# Fitting a nanobody to an XRE-family regulator

How can one binder cover exposed leucines and phenylalanines while accommodating the glutamates, lysines and arginines among them? That is the problem posed by a largely helical site on an alphaproteobacterial transcriptional regulator with an XRE-family HTH domain.

Target sequence: MTKLSDLKTKLMEDPEFRKEYEALAPEFELSEMLISMRKYGRLTQEQMAERLRTTQSAVARLESGRQDPKLSMLRAYADAAGVDLVIEFRPRPDNPDAQTVA

Starting nanobody, the first lead: QVQLQESGGGLVQPGGSLRLSCAASGFTSDILAMYWVRQAPEKGLEWVSTITWGSGKTYYKESVKGRFTVSRDNAKNTLYLQMNSLKPEDAAQYYCATLSVGDYYGTYLYRGQGTQVTVSS

Predicted structure:
């Protein structure tokens, strides 16, 4: 229980690791979200596949990050996991066309 | 939690080669990426290489590019590090590590026990 992420903290002190880790974070965002949703629902990949009426290998491929799924697939995944999918955007402060955010 | 077992370390001469293996078992469906990291005496942990688990993209520390190759065998859930043109500076305990999605949220890094690489001058 207390072995959580001491390794991550130590590796983030390595500048080359930090650069690589931060560059890869966007590529992991979809995979992390999908896997987290399935685990929140306490589902195996096979059980998720059953709910989605697909195969375990298709779920594994989706979760691998090799696909760019349609939004309808993301919503179906969230529904099957028993969670709400919320999509937001954040204005960039230095964008000359950005409006002031409330 | 995923279980990791490294092997393949040993003693080589400068310029020699070794191939390290890391067998992964347990909760492998939660893996986002795997890493090779190393630690020499009196030094901190040093990142060596990354392979993304799904897409198989590979990344290397600058000092090992062209000499080391990371690869995987998905059927065996095994990670490899082919190390060529070894230098004394490469001597270290080598660990494989996983970046995995946790049970509640977020991601976690976990490493095995490691395997020793010694390069004699």
């Amino acid at each position: 229980m207390t072995k959580l992420s001491d390794l991550k903290t130590k590796l983030m002190e390595d500048p080359e690791f930090r650069k690589e880790y931060e560059a890869l974070a966007p590529e992991f965002e979809l995979s992390e979200m999908l896997i987290s949703m399935r685990k929140y629902g306490r589902l195996t990949q096979e059980q998720m596949a059953e709910r989605l009426r697909t195969t375990q290998s298709a779920v594994a491929r989706l979760e691998s990050g090799r696909q760019d799924p349609k939004l309808s697939m993301l919503r179906a995944y969230a529904d099957a996991a028993g969670v709400d999918l919320v999509i937001e955007f954040r204005p960039r402060p230095d964008n000359p066309d950005a409006q002031t955010v409330a | 939690q995923v279980q990791l077992q490294e092997s393949g370390g040993g003693l080589v001469q400068p310029g020699g080669s070794l191939r390290l293996s890391c067998a992964a078992s347990g909760f492998t469906s939660d893996i986002l990426a795997m890493y090779w990291v190393r630690q020499a005496p009196e030094k901190g942990l040093e990142w060596v290489s990354t392979i993304t688990w799904g897409s198989g993209k590979t990344y290397y520390k600058e000092s090992v590019k062209g000499r080391f190759t990371v690869s995987r065998d998905n059927a065996k859930n095994t990670l490899y590090l082919q190390m060529n043109s070894l230098k004394p500076e490469d001597a270290a305990q080598y660990y494989c590590a996983t970046l995995s999605v946790g049970d509640y949220y977020g991601t976690y890094l976990y490493r095995g026990q490691g395997t020793q690489v010694t390069v004699s001058s």

All structures and outcomes here are computed predictions, not measurements. Numbering is sequential along each chain, and substitutions are always in the binder.

## The CDRs and the target's helices

Problem: Leu109 in CDR3 rests against target Leu7 and Lys8. State how Leu109Lys alters the interaction.

Solution: The predicted interaction is greatly diminished. Lysine only grazes target Leu4, and the binder shifts. A positive charge probably suits neither nonpolar Leu7 nor positive Lys8 on the target.

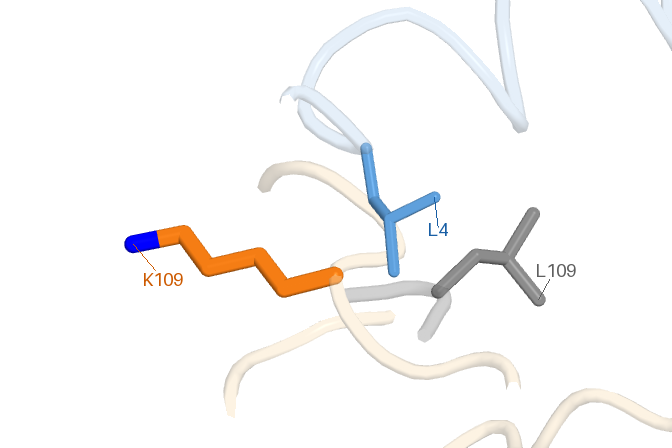
Leu109Lys near target Leu4, with the old binder overlaid on the new pose, the old side chain gray, the new orange and the target blue. Here and below, any dashes link polar atoms that lie close in one sampled model; some don't hold up in repeat predictions, and the text doesn't count them.

Problem: Leu32 in CDR1 touches target Phe28 and Ser31. Does Leu32Tyr improve affinity?

Solution: No, predicted affinity drops. Tyrosine additionally reaches target Ile35 and Ser64, but binder Asp30, Thr52 and Val101 lose packing contacts. The ring may be too bulky.

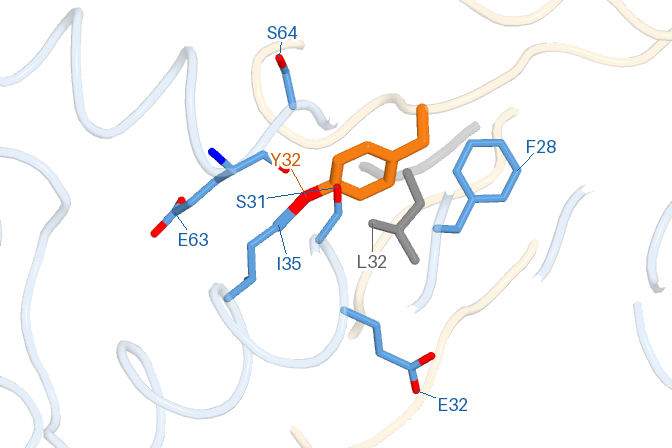
Leu32Tyr with target Phe28, Ser31, Ile35 and Ser64.

Problem: Tyr59 in CDR2 lies against target Glu20 and Leu24. Is Tyr59Ile predicted to improve on the current lead?

Solution: No, it is roughly equal. Isoleucine keeps both partners, suggesting that the ring is dispensable.

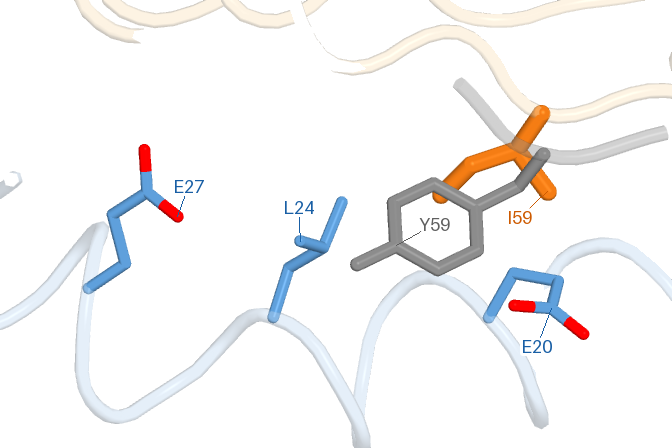
Tyr59Ile with target Glu20, Leu24 and Glu27.

Problem: Tyr108 in CDR3 contacts target Leu4. Does Tyr108Phe favour binding or disfavour it?

Solution: Neither, by prediction. Phenylalanine meets the same leucine, so the hydroxyl seems to contribute little.

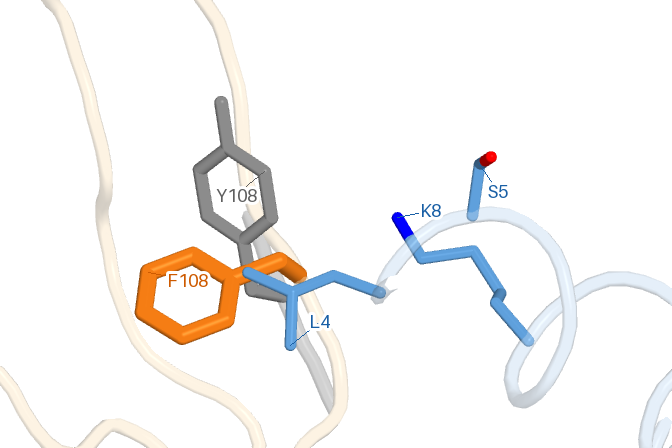
Tyr108Phe with target Leu4, Ser5 and Lys8.

## The rim and the aromatic patch

Problem: Ser29 in CDR1 sits against target Gln45. If only designs that improve binding are worth making, does Ser29Phe qualify?

Solution: It does not; predicted binding falls sharply. The binder cannot be placed reliably, so its new contacts are unknown. There may be no room for a ring.

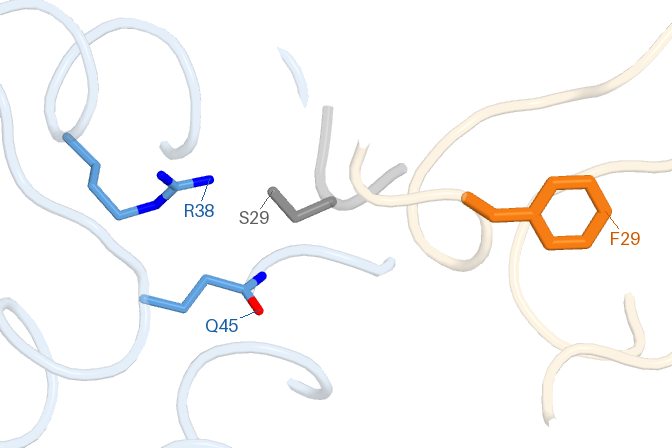
Ser29Phe overlaid on the earlier pose, with target Arg38 and Gln45.

Problem: Binder Tyr59 touches target Glu20 and Leu24. How does Tyr59Glu alter the interaction?

Solution: The modelled interaction is essentially unaltered. Glutamate loses the leucine but stays against target Glu20 despite their like charges, which suggests a tolerant position.

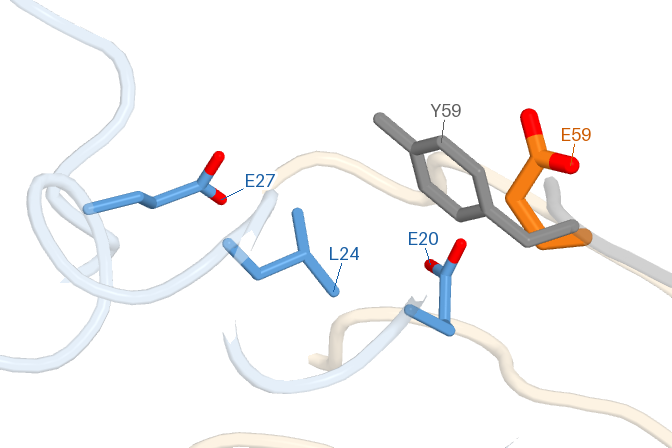
Tyr59Glu with target Glu20, Leu24 and Glu27.

Problem: Leu99 in CDR3 meets target Tyr21 and Phe28. Does Leu99Trp raise affinity?

Solution: No, predicted affinity is steady. Tryptophan adds target Leu24 and Ala25, while binder Thr107 loses its hydrogen bond to target Lys8. Gains and losses may cancel.

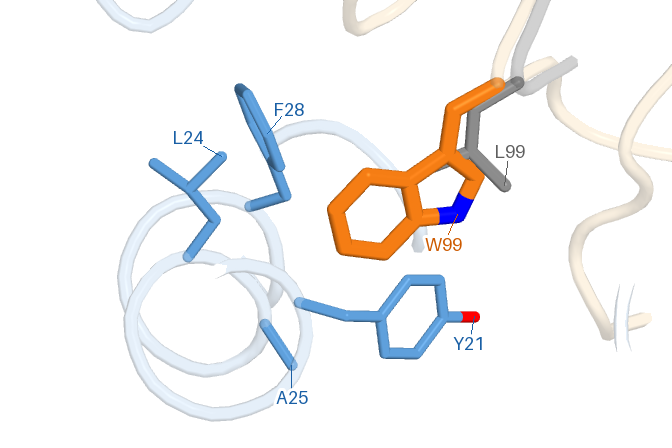
Leu99Trp with target Tyr21, Leu24, Ala25 and Phe28.

Problem: Binder Tyr108 leans on target Leu4. Is Tyr108Asp expected to surpass the current lead?

Solution: No, the two are about level. Aspartate only skims target Leu4 through Lys8, and binder Thr107 loses its hydrogen bond to that lysine. The ring's packing appears to matter little.

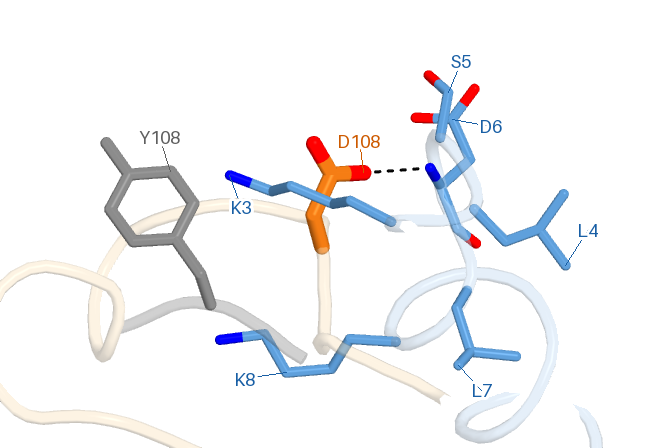
Tyr108Asp with target Lys3 through Lys8, the old binder overlaid on the new pose.

Problem: Tyr35 in CDR1 presses against target Phe17. Does Tyr35Arg favour binding or disfavour it?

Solution: It disfavours predicted binding. Arginine keeps that contact and forms a salt bridge with target Glu20, but binder Leu32, Thr52 and Leu99 lose contacts. The charge pair apparently cannot repay the disturbed packing.

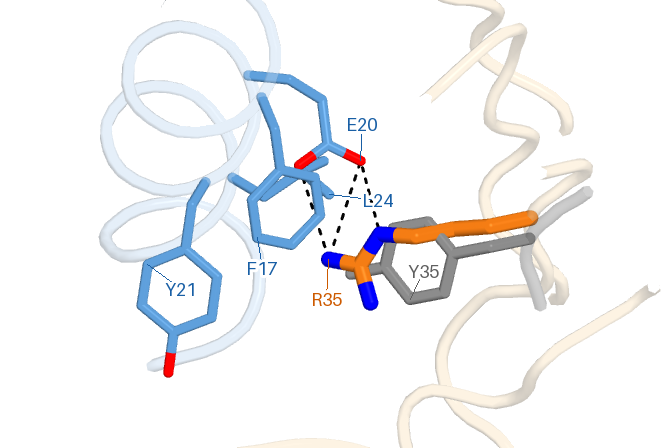
Tyr35Arg with target Phe17, Glu20, Tyr21 and Leu24.

Problem: Tyr110 in CDR3 only brushes target Leu7. Does Tyr110Ala qualify as an improvement?

Solution: It does not; computed binding is flat. Alanine makes glancing contact with target Leu4 and Leu7, and the position seems peripheral.

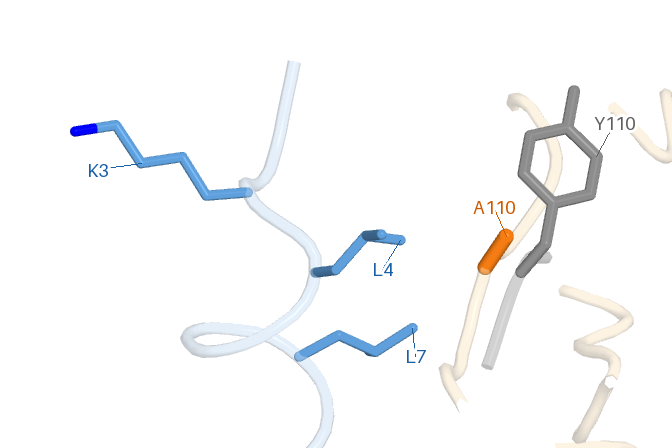
Tyr110Ala with target Lys3, Leu4 and Leu7.

Problem: Binder Tyr59 spans target Glu20 and Leu24. State the effect of Tyr59His.

Solution: The predicted interaction is about the same. Histidine keeps only the leucine, so touching target Glu20 from here appears optional. The starting design remains the current lead.

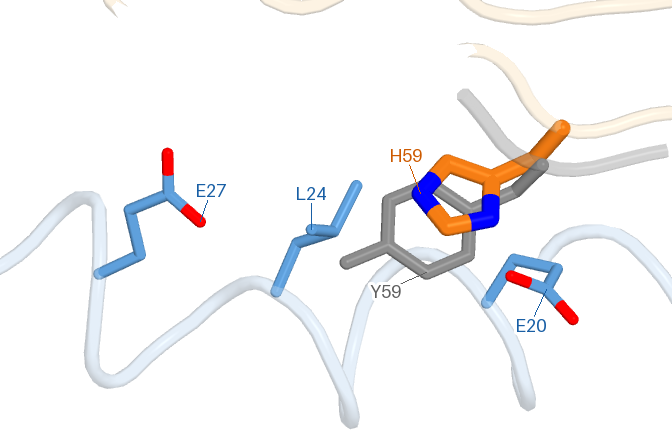
Tyr59His with target Glu20, Leu24 and Glu27.

## CDR1 along the target's Phe28 helix

Problem: Binder Leu32 rests on target Phe28 and Ser31. Does Leu32Ile improve affinity?

Solution: Yes, predicted affinity improves, and this design becomes the current lead. Isoleucine keeps both partners and adds target Glu32. Branching nearer the backbone probably fits this helix better, without tyrosine's bulk.

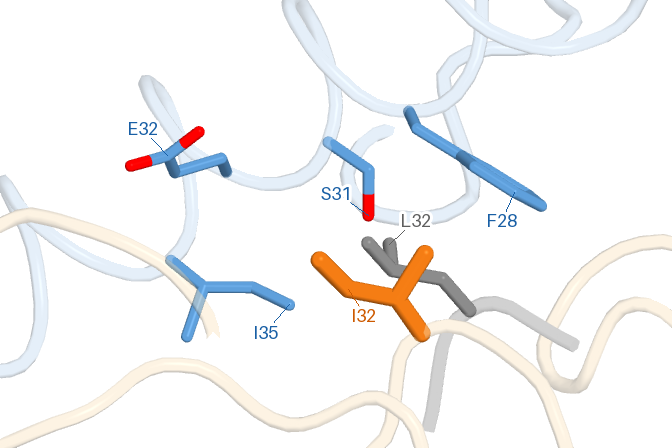
Leu32Ile with target Phe28, Ser31, Glu32 and Ile35.

Problem: Asp30 in CDR1 forms a salt bridge with target Lys39. Is Asp30Tyr predicted to improve on the current lead?

Solution: No, it is a large step backward. Tyrosine touches target Ile35 and Lys39, but the bridge disappears, and binder Ser29, Ile32 and Leu45 lose contacts. Lost charge and added bulk may both contribute.

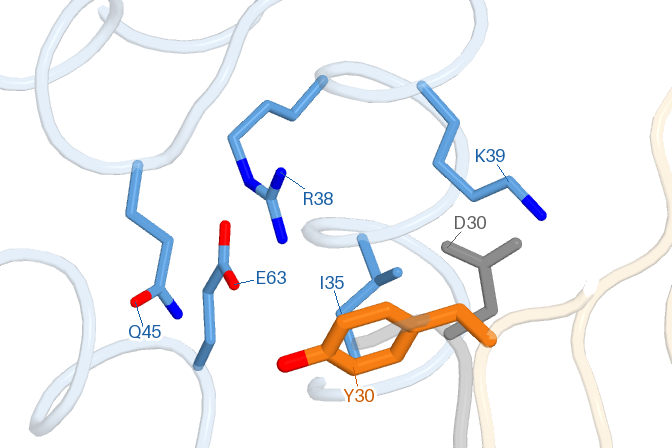
Asp30Tyr with target Ile35, Arg38 and Lys39.

Problem: Ala33 in CDR1 touches target Phe28. Does Ala33Met favour binding or disfavour it?

Solution: It disfavours modelled binding. Methionine also reaches target Leu24, but binder Ser55 loses its hydrogen bond to target Glu27, and binder Val101 leaves target Glu32. The longer chain may wedge the surfaces apart.

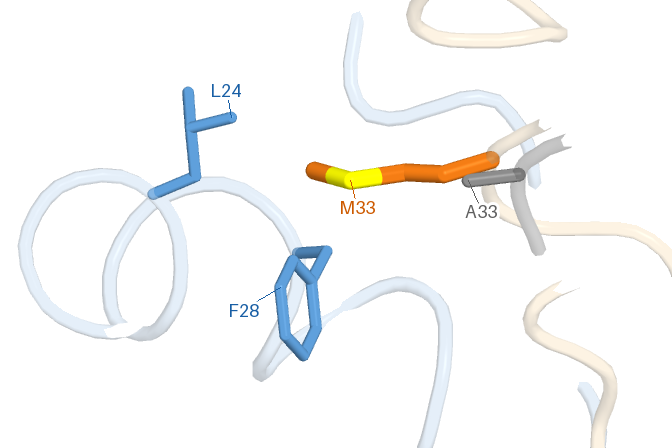
Ala33Met with target Leu24 and Phe28.

## CDR3 and the binder's sheet face

Problem: Gly106 in CDR3 makes a backbone hydrogen bond to target Glu32. With a budget only for stronger binders, does Gly106Arg qualify?

Solution: It qualifies; predicted binding rises, and the substitution joins Leu32Ile in the current lead. Arginine itself hardly touches that glutamate. Instead, binder Tyr105 gains a backbone hydrogen bond to target Ser36 and packing against target Lys39, while binder Thr107 gains a backbone hydrogen bond to target Glu32. Binder Val101 and Gly102 give up their backbone bonds to the lysine. The benefit probably comes from a rearranged loop.

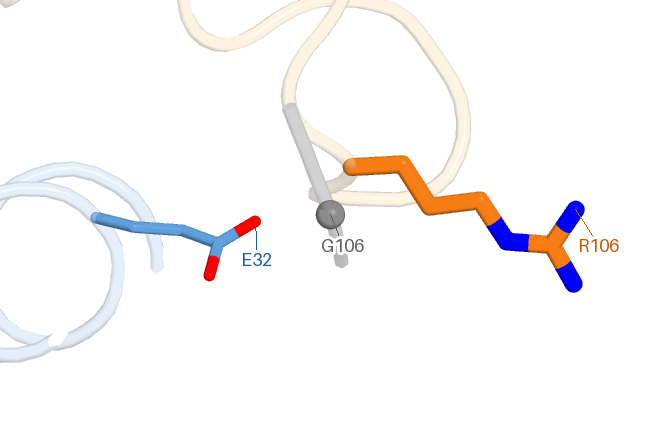
Gly106Arg with target Glu32.

Problem: Binder Tyr59 still contacts target Glu20 and Leu24. How does Tyr59Trp alter the interaction?

Solution: The predicted interaction is diminished. Tryptophan keeps both partners, so the contacts do not explain the decline. This otherwise tolerant position may have a size limit.

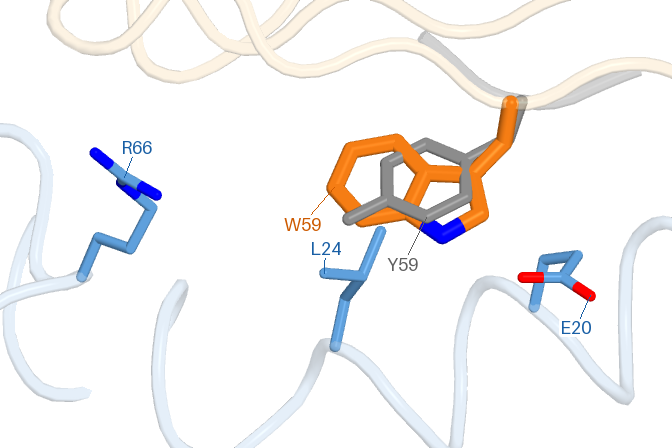
Tyr59Trp with target Glu20, Leu24 and Arg66.

Problem: Binder Tyr35 lies against target Phe17. Does Tyr35Met improve affinity?

Solution: No, predicted affinity drops steeply. Methionine retains the contact, but binder framework residue Leu45 trades target Leu7 and Leu11 for Lys10. Together with the arginine result, this suggests that tyrosine's shape supports packing elsewhere.

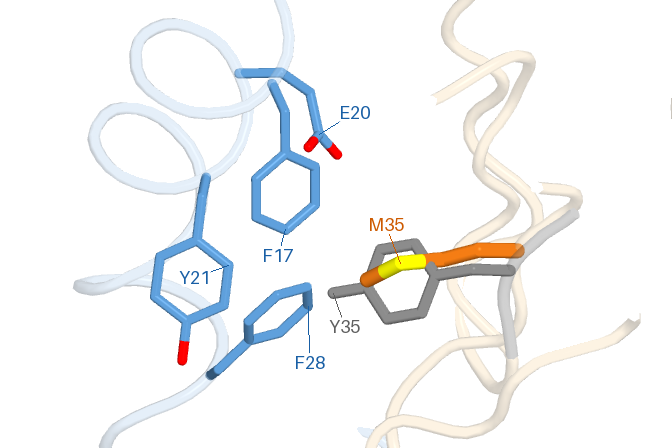
Tyr35Met with target Phe17, Glu20, Tyr21 and Phe28.

Problem: Binder Arg106 only grazes target Glu32. Is Arg106Asn predicted to improve on the current lead?

Solution: No, it is a step backward. Asparagine's contact is similarly faint, but binder Tyr105 loses its hydrogen bond to target Ser36 and its packing against target Lys39. Merely replacing glycine seems insufficient to hold the loop as arginine does.

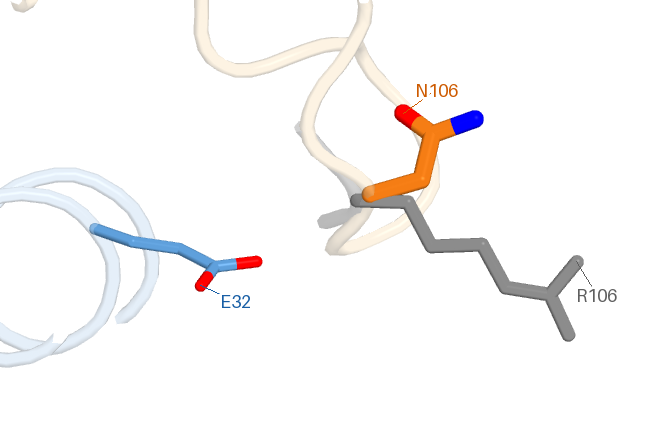
Arg106Asn with target Glu32.

## The whole interface

The best design by prediction is Leu32Ile + Gly106Arg, which improves on the start and has a confidently modelled interface.

Final sequence: QVQLQESGGGLVQPGGSLRLSCAASGFTSDIIAMYWVRQAPEKGLEWVSTITWGSGKTYYKESVKGRFTVSRDNAKNTLYLQMNSLKPEDAAQYYCATLSVGDYYRTYLYRGQGTQVTVSS

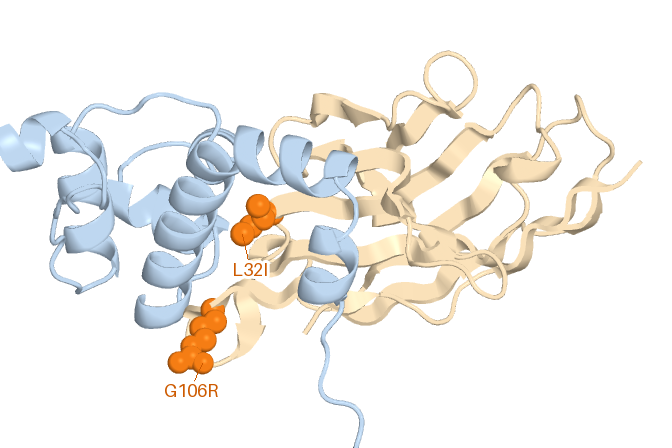
The final complex, with the target pale blue, the binder pale orange and the Leu32Ile + Gly106Arg side chains as orange spheres.

The predictions favour a binder with closely fitted nonpolar contacts: Leu109 against target Leu7 and Lys8, Tyr35 against target Phe17, and branched Ile32 and small Ala33 against target Phe28. At the rim, they favour the binder's small Ser29 and its acidic Asp30, which pairs with target Lys39. In CDR3 they favour Arg106, apparently for helping neighbouring Tyr105 engage the target.

Binder positions 59, 99, 108 and 110 accept the substitutions tried without clear predicted gain or loss, except for the unfavourable tryptophan at 59. The predictions argue against aromatic bulk at 29, 30 and 32, a long side chain at 33, replacing the tyrosine at 35, and positive charge at 109. A side chain that reaches more of this target seems to offer little when it costs contacts elsewhere.